# Editing a nanobody against a Bacteroidota protein

The target was an endonuclease domain-containing protein from Bacteroidota.

Target sequence: MNAYKRVLSFAREMRKNPTPAEKYFWGKVRNRQLDGKKFNRQFIMQHDEVMDVPHFFIADFYCHEHRLVVELDGGIHKQQADYDKIREEVLKEMGFSIIRFPNELVLGDWPTVERRLRSCWL

Starting nanobody sequence: QVQLVESGGGLVQAGGSLRLSCAASGRTLETYLMGWFRQAPGKEREIVGAIDVRTGGTYYADSVRGRVTISRDYAQNTVYLQMNSLKPEDTAVYYCAAALFYSRRGINDPKMYAYWGQGTQVTVSS

The two are predicted to dock like this:
């Protein structure tokens, strides 16, 4: 199975099996519910190609109008600090903006999440 | 395709150290996320840690944090898992694996990884 087919399959599985925070976030932004903005979940981005093998990131959420990557942070992110910083630099060079929210904020204080999202396009 | 072969497993006393190697062959190792997993008897396969071979960025599971280090050697097409302060609960078969894509949610999911070695046994005696 080639790289593209594998990343598509994995993204589809994640869309079918969202975390509680992902499910909540999606429920609030789908169907252009937030300021008419188009969001996708588990969005596949190709960021590199090495020896004709494409390299992909899968973003938790992506807002098309603002090229905004939204990532929801569980416990795993404290463990990935160096990797996340390098990945963020690559995405910014490609013209994307990135915003991160703790899962607890998404589940417990949506108004704050909503306000911060809006600040990315005002 | 890449073939992965783990080595360096064995019997070690608690408190000891061990370095595992994962040599890639068949094709030059691509700059992907390389993961180390382990599976103890009667348990599910679980992540130990991972390294982005291109950048050197690392990730470690909480159960081994502070006791393991993952490193790479481009010239030898090899990644290493250095394990220190070993405990009997570290007894498992250790696997290396390679992913062609990265998902923050998927880093600890074996399904994110496309290529797997056959594993090497680590046994930690008390």
């Amino acid at each position: 199975m080639n790289a593209y087919k594998r990343v598509l399959s994995f993204a589809r599985e994640m869309r079918k099996n969202p975390t509680p925070a992902e499910k909540y976030f999606w429920g609030k932004v789908r169907n252009r519910q937030l300021d008419g903005k188009k969001f996708n979940r588990q969005f596949i981005m190709q960021h590199d190609e090495v020896m004709d093998v494409p390299h992909f990131f899968i973003a938790d959420f992506y807002c098309h109008e603002h090229r905004l990557v939204v990532e929801l942070d569980g416990g795993i992110h404290k463990q990935q600090a160096d990797y996340d910083k390098i990945r963020e630099e690559v995405l910014k060079e490609m013209g994307f903006s990135i915003i991160r929210f703790p899962n607890e904020l998404v589940l417990g204080d949506w108004p704050t999440v909503e306000r911060r999202l809006r600040s990315c396009w005002l | 395709q890449v073939q992965l072969v783990e080595s360096g497993g064995g019997l070690v006393q608690a408190g000891g150290s061990l370095r595992l190697s994962c040599a890639a062959s068949g094709r030059t190792l691509e700059t992907y996320l390389m993961g180390w997993f382990r599976q103890a008897p009667g348990k599910e396969r679980e992540i130990v840690g991972a390294i982005d071979v291109r950048t050197g960025g690392t990730y470690y599971a909480d159960s081994v944090r502070g006791r393991v280090t993952i490193s790479r050697d481009y010239a030898q097409n090899t990644v290493y898992l250095q394990m220190n302060s070993l405990k009997p609960e570290d007894t498992a078969v250790y696997y290396c694996a390679a992913a062609l894509f990265y998902s923050r949610r998927g880093i600890n999911d074996p399904k994110m990884y496309a290529y797997w070695g056959q594993g090497t046994q680590v046994t930690v005696s008390s």

Every structure and binding outcome here was predicted by computation, not measured.

## F to V at position 101

With F to V at position 101 in the nanobody's CDR3, the complex was predicted to form less readily. The phenylalanine had nestled among the target's R6, V7, F10, F56 and I58, whereas the mutant could not be placed reliably. Valine was probably too short to span this mostly hydrophobic patch. The starting design remained the baseline.

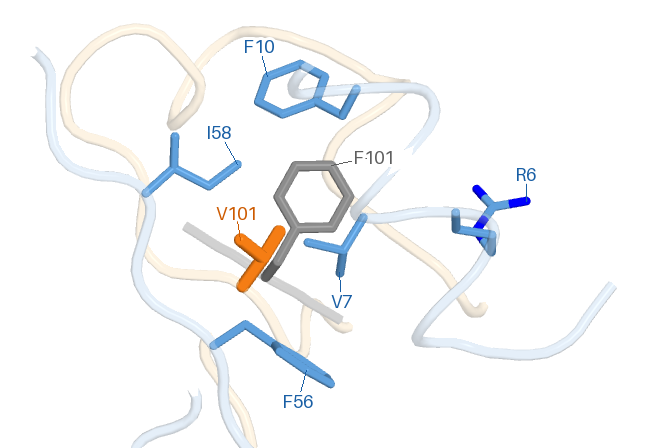
F to V at position 101, with the old side chain in gray, the new one in orange and target residues R6, V7, F10, F56 and I58 in blue. Only one of the repeated predictions is pictured each time, with dashes for its possible hydrogen bonds; the description keeps to bonds found in a majority of the models.

## Y to K at position 59 and L to W at position 100

Together, Y to K at position 59 and L to W at position 100 sharply lowered predicted affinity and were discarded. In CDR2, Y59 had rested against the target's Q79 and Q80, while L100 in CDR3 met its A3 and V53. No convincing bound arrangement emerged, and either the lost tyrosine ring or the bulky tryptophan could have been responsible.

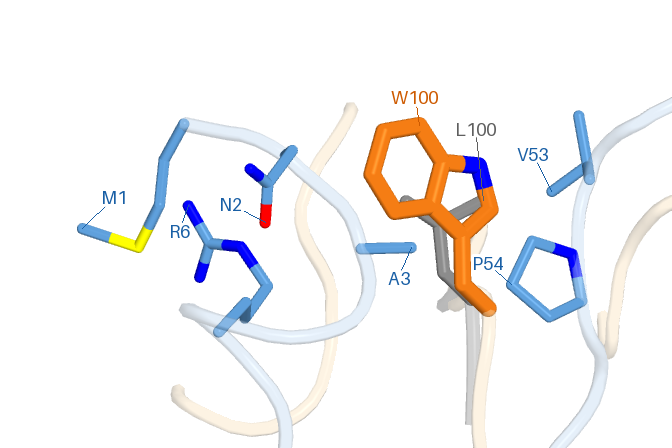
L to W at position 100, near target residues including A3, R6 and V53.

## N to Q at position 108

The N to Q edit at position 108 was roughly neutral for predicted binding. This CDR3 asparagine had only grazed the target's I76, and the longer glutamine settled against it. Binder T31 also gained contact with target V53, and binder Y102 a hydrogen bond to target D84. These additions brought no clear benefit, so N108 stayed.

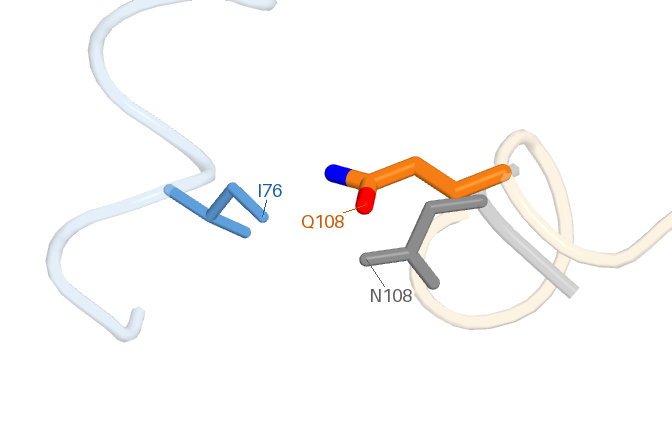
N to Q at position 108, beside the target's I76.

## K to H at position 111

Placed in the baseline, K to H at position 111 appeared unfavorable to modelled binding. The CDR3 lysine had lain against the target's F10 and formed a salt bridge with its E13. Histidine, shorter and mostly uncharged, was probably a poor partner for that glutamate. The mutant had no dependable placement and was dropped.

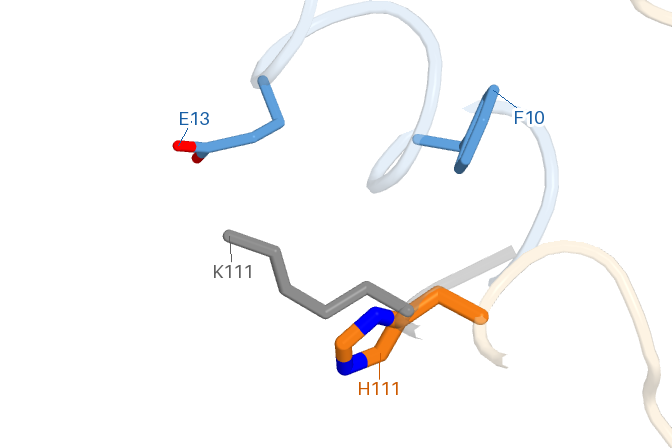
K to H at position 111, with the target's F10 and E13.

## T to G at position 55

Once the binder carried T to G at position 55, the complex was expected to form more readily, and this mutant became the baseline. The CDR2 threonine had touched the target's I86, while glycine made no lasting contact.

Elsewhere, binder Y102 gained a hydrogen bond to target D84, and binder R104 gained a salt bridge to target D60 and a hydrogen bond to the backbone of target L72. Binder R54 lost its salt bridge to target D48. Glycine's flexibility may have let the loops settle differently.

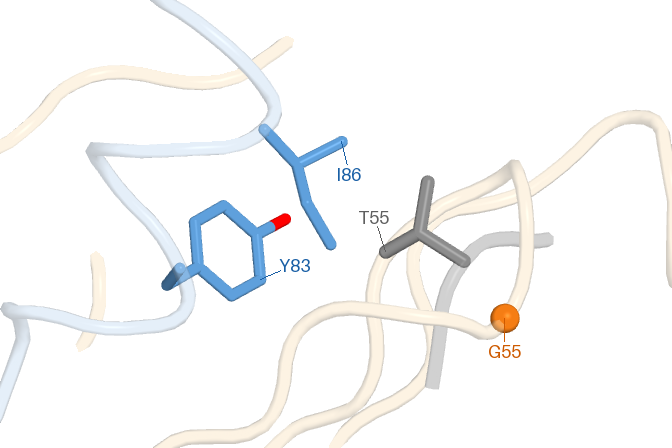
T to G at position 55, near the target's Y83 and I86.

## T to Q at position 31 and F to Y at position 101

Combining T to Q at position 31 with F to Y at position 101 greatly reduced predicted affinity, and neither was kept. T31 in CDR1 had touched the target's V50 and hydrogen-bonded through its own backbone to target H55. F101 had filled the patch around target V7, F10 and I58, where a tyrosine hydroxyl might be costly to bury. With paired edits and no trustworthy complex, the cause stayed uncertain.

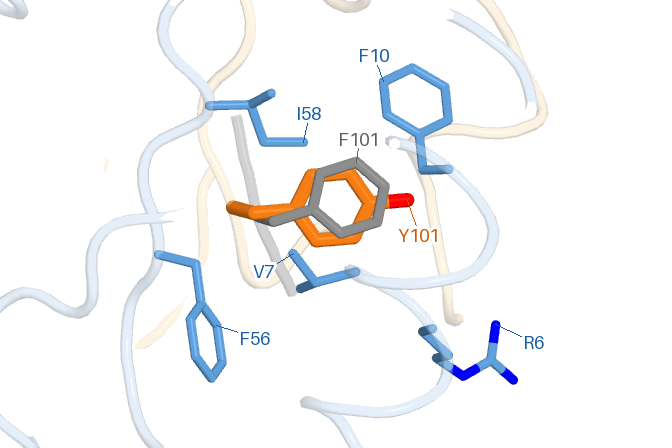
F to Y at position 101, among the target's R6, V7, F10, F56 and I58.

## S to I at position 103

Changing S to I at position 103 hurt computed binding, so serine stayed. This small CDR3 residue had fitted against the target's F10, M14 and I58. Isoleucine instead made a backbone hydrogen bond to target Y83.

Binder F101 lost contact with target R6, and binder Y102 lost its backbone pairing with target I58 and its hydrogen bond to target D84. Although the surroundings were hydrophobic, the branched side chain apparently did not fit without shifting the loop.

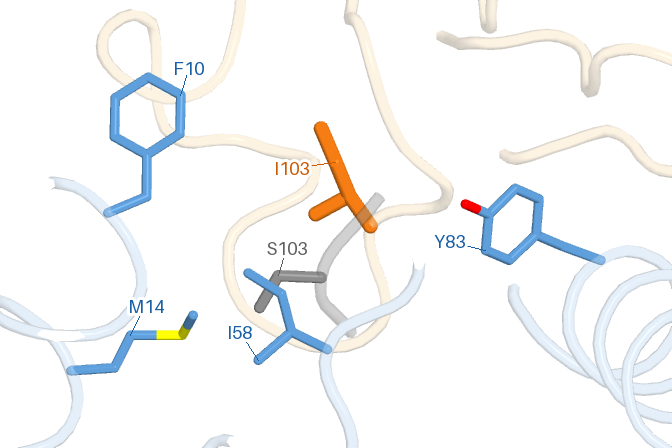
S to I at position 103, with the target's F10, M14, I58 and Y83.

## T to M at position 28 and R to Y at position 105

The pairing of T to M at position 28 and R to Y at position 105 looked strongly unfavorable to predicted binding. T28 in CDR1 had merely brushed the target's M51. R105 in CDR3 had formed a salt bridge with target E22, hydrogen-bonded to the target backbone at M14 and N17, and leaned on M14 and T19.

Tyrosine cannot reproduce that charged network, making it the likelier culprit, though neither edit was tested alone. The mutant yielded no reliable complex and was set aside.

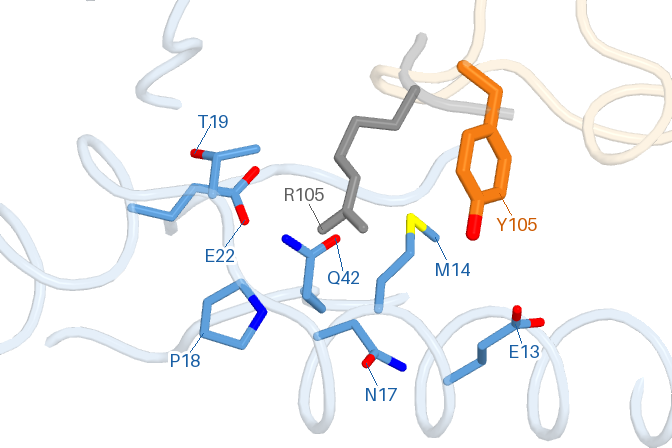
R to Y at position 105, with target residues including M14, N17, T19 and E22.

## L to P at position 29

With L to P at position 29, the complex was predicted to form more readily, giving a new baseline. The CDR1 leucine had no consistent target contact, whereas proline's backbone accepted a hydrogen bond from the target's H55. Its rigid ring may have held the loop in a suitable shape. The gain came even though binder T31, S103 and R104 lost their respective contacts with target V50, M14 and D60.

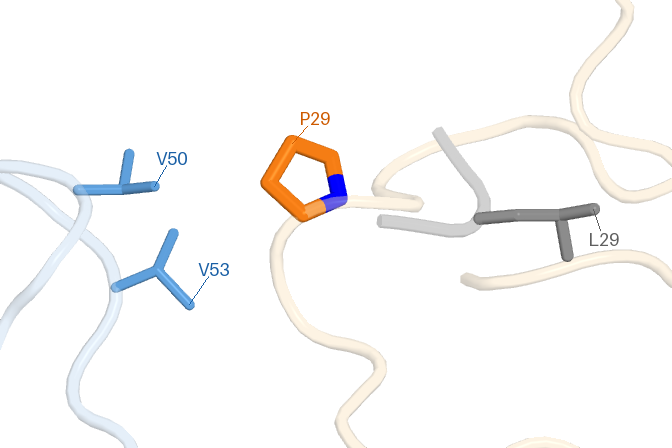
L to P at position 29, with the old binder overlaid on the new pose near the target's V50 and V53.

## T to I at position 31

Swapping T to I at position 31 raised predicted affinity, and the edit was carried forward. Both residues only skimmed the target's H55. Neighboring binder Y32 gained contact with target F56, while binder Y102 lost its hydrogen bond to target Q80. These contacts did not clearly explain the improvement.

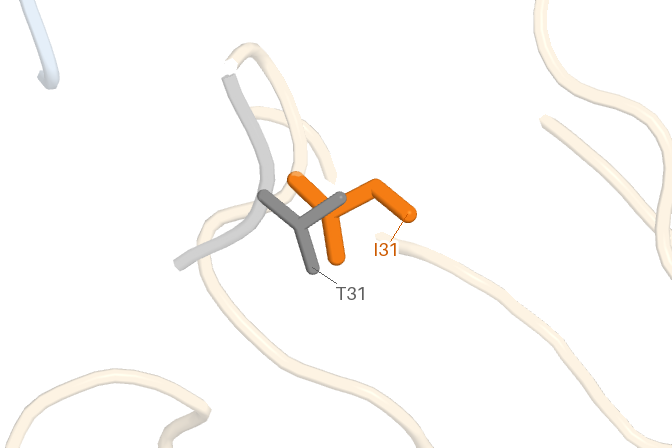
T to I at position 31, with no target residue near enough to be drawn.

## T to N at position 58

The T to N edit at position 58 made little difference to modelled binding and was not kept. At the fringe of the interface, the CDR2 threonine had grazed the target's Y83, and asparagine lightly touched both Y83 and Q79. New hydrogen bonds from binder Y102 to target D84 and from the binder's R104 backbone to target Q80 came with the loss of binder Y32's contact with target F56.

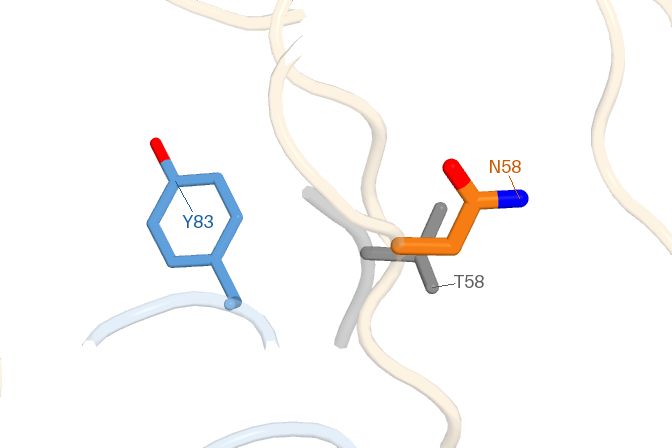
T to N at position 58, beside the target's Y83.

## G to L at position 57 and M to F at position 112

In the baseline, G to L at position 57 plus M to F at position 112 appeared highly unfavorable to computed binding, and both were dropped. The CDR2 glycine had scarcely reached the target's I86, while leucine pressed against Y83 and I86. Position 112 in CDR3 met target F10 with either side chain.

Binder Y32 and Y102 gained hydrogen bonds to target Y83 and Q80, respectively, and binder S103 lost contact with target I58. Nothing here clearly accounted for so large a decline.

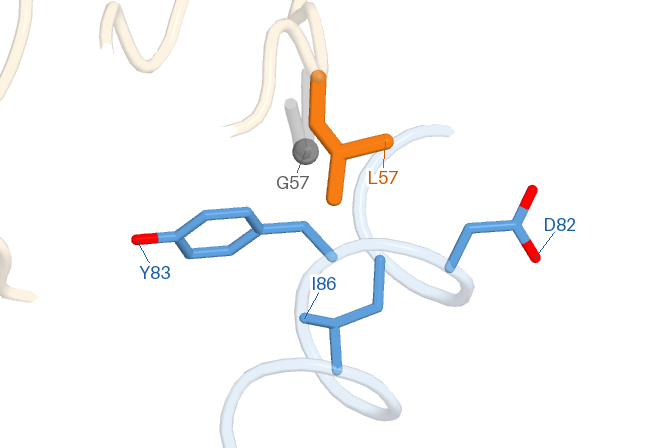
G to L at position 57, near the target's D82, Y83 and I86.

## G to L at position 106

After G to L at position 106, the complex was expected to form far less readily, so glycine stayed. It had made only glancing contact with the target's F10. Leucine reached target M14, and binder R65 picked up target Q79, but binder S103 and M112 came away from target F10, and binder F101 from target R6. CDR3 probably needed glycine's small size or backbone freedom here.

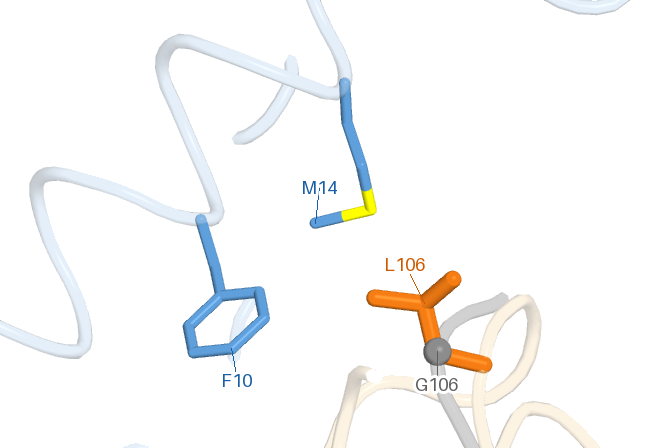
G to L at position 106, with the target's F10 and M14.

## R to N at position 54 and I to L at position 107

Making R to N at position 54 alongside I to L at position 107 raised predicted affinity, and both entered the baseline. The CDR2 arginine had hydrogen-bonded to the target's H47 and H55 and touched V50, while asparagine kept just the H55 bond. In CDR3, leucine settled against target Q80, where isoleucine had had no stable partner.

Binder Y102 regained hydrogen bonds to target Q80 and D84, though binder R105 lost its bond to the target's M14 backbone. CDR3 may have been better seated, but neither edit could be credited alone.

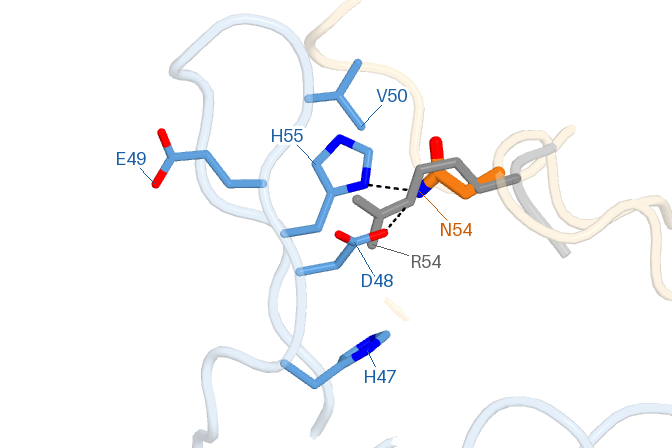
R to N at position 54, with target residues including H47, D48, V50 and H55.

## G to M at position 57

The G to M edit at position 57 was about neutral for predicted binding, leaving the baseline unchanged. Glycine had brushed the target's Y83, and methionine lay against both Y83 and I86. Binder R104 gained a hydrogen bond to the target's L72 backbone, while binder N54 lost its bond to target H55. A flexible side chain apparently fitted here without adding much.

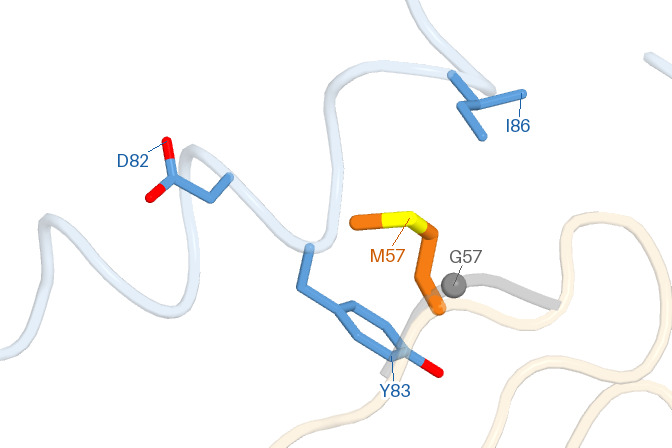
G to M at position 57, near the target's D82, Y83 and I86.

## The combined edits

The best design carried L to P at position 29, T to I at position 31, R to N at position 54, T to G at position 55 and I to L at position 107. It was predicted to bind far better than the starting nanobody, with a confidently modelled interface.

Final sequence: QVQLVESGGGLVQAGGSLRLSCAASGRTPEIYLMGWFRQAPGKEREIVGAIDVNGGGTYYADSVRGRVTISRDYAQNTVYLQMNSLKPEDTAVYYCAAALFYSRRGLNDPKMYAYWGQGTQVTVSS

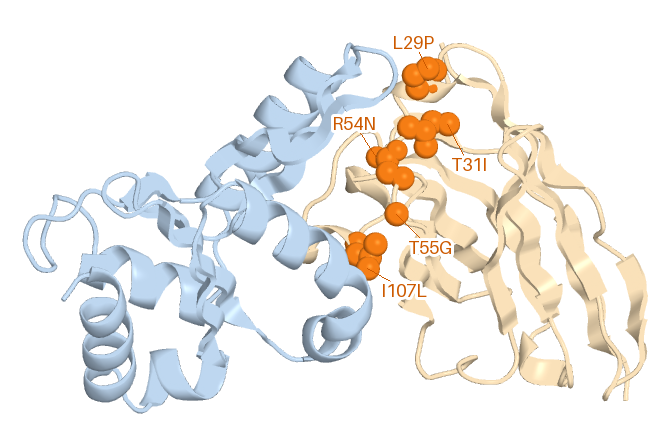
The whole final complex, with the target in pale blue, the binder in pale orange and side chains that differ from the start as orange spheres.

## What this target wanted from a binder

The predictions favored an interface carried by CDR3. Binder F101 supplied a nonpolar ring for the target's V7, F10 and I58, and binder Y102 paired its backbone with the target strand at F56 and I58. Positive side chains suited the acidic sites, with binder R104 meeting target D60, E71, D73 and D84, and binder R105 meeting target E22. Small residues were preferred at binder positions 103 and 106.

Gains came from around that core: proline at 29, isoleucine at 31, glycine at 55, and asparagine at 54 together with leucine at 107. The predictions argued against shrinking F101 to valine, adding bulk at 103 or 106, or replacing K111 with histidine. Edits to binder Y59, L100, R105 and M112 fared poorly too, though they were tried only in pairs. Extra contact at the edges, as at binder positions 57 and 108, was not enough to improve predicted binding.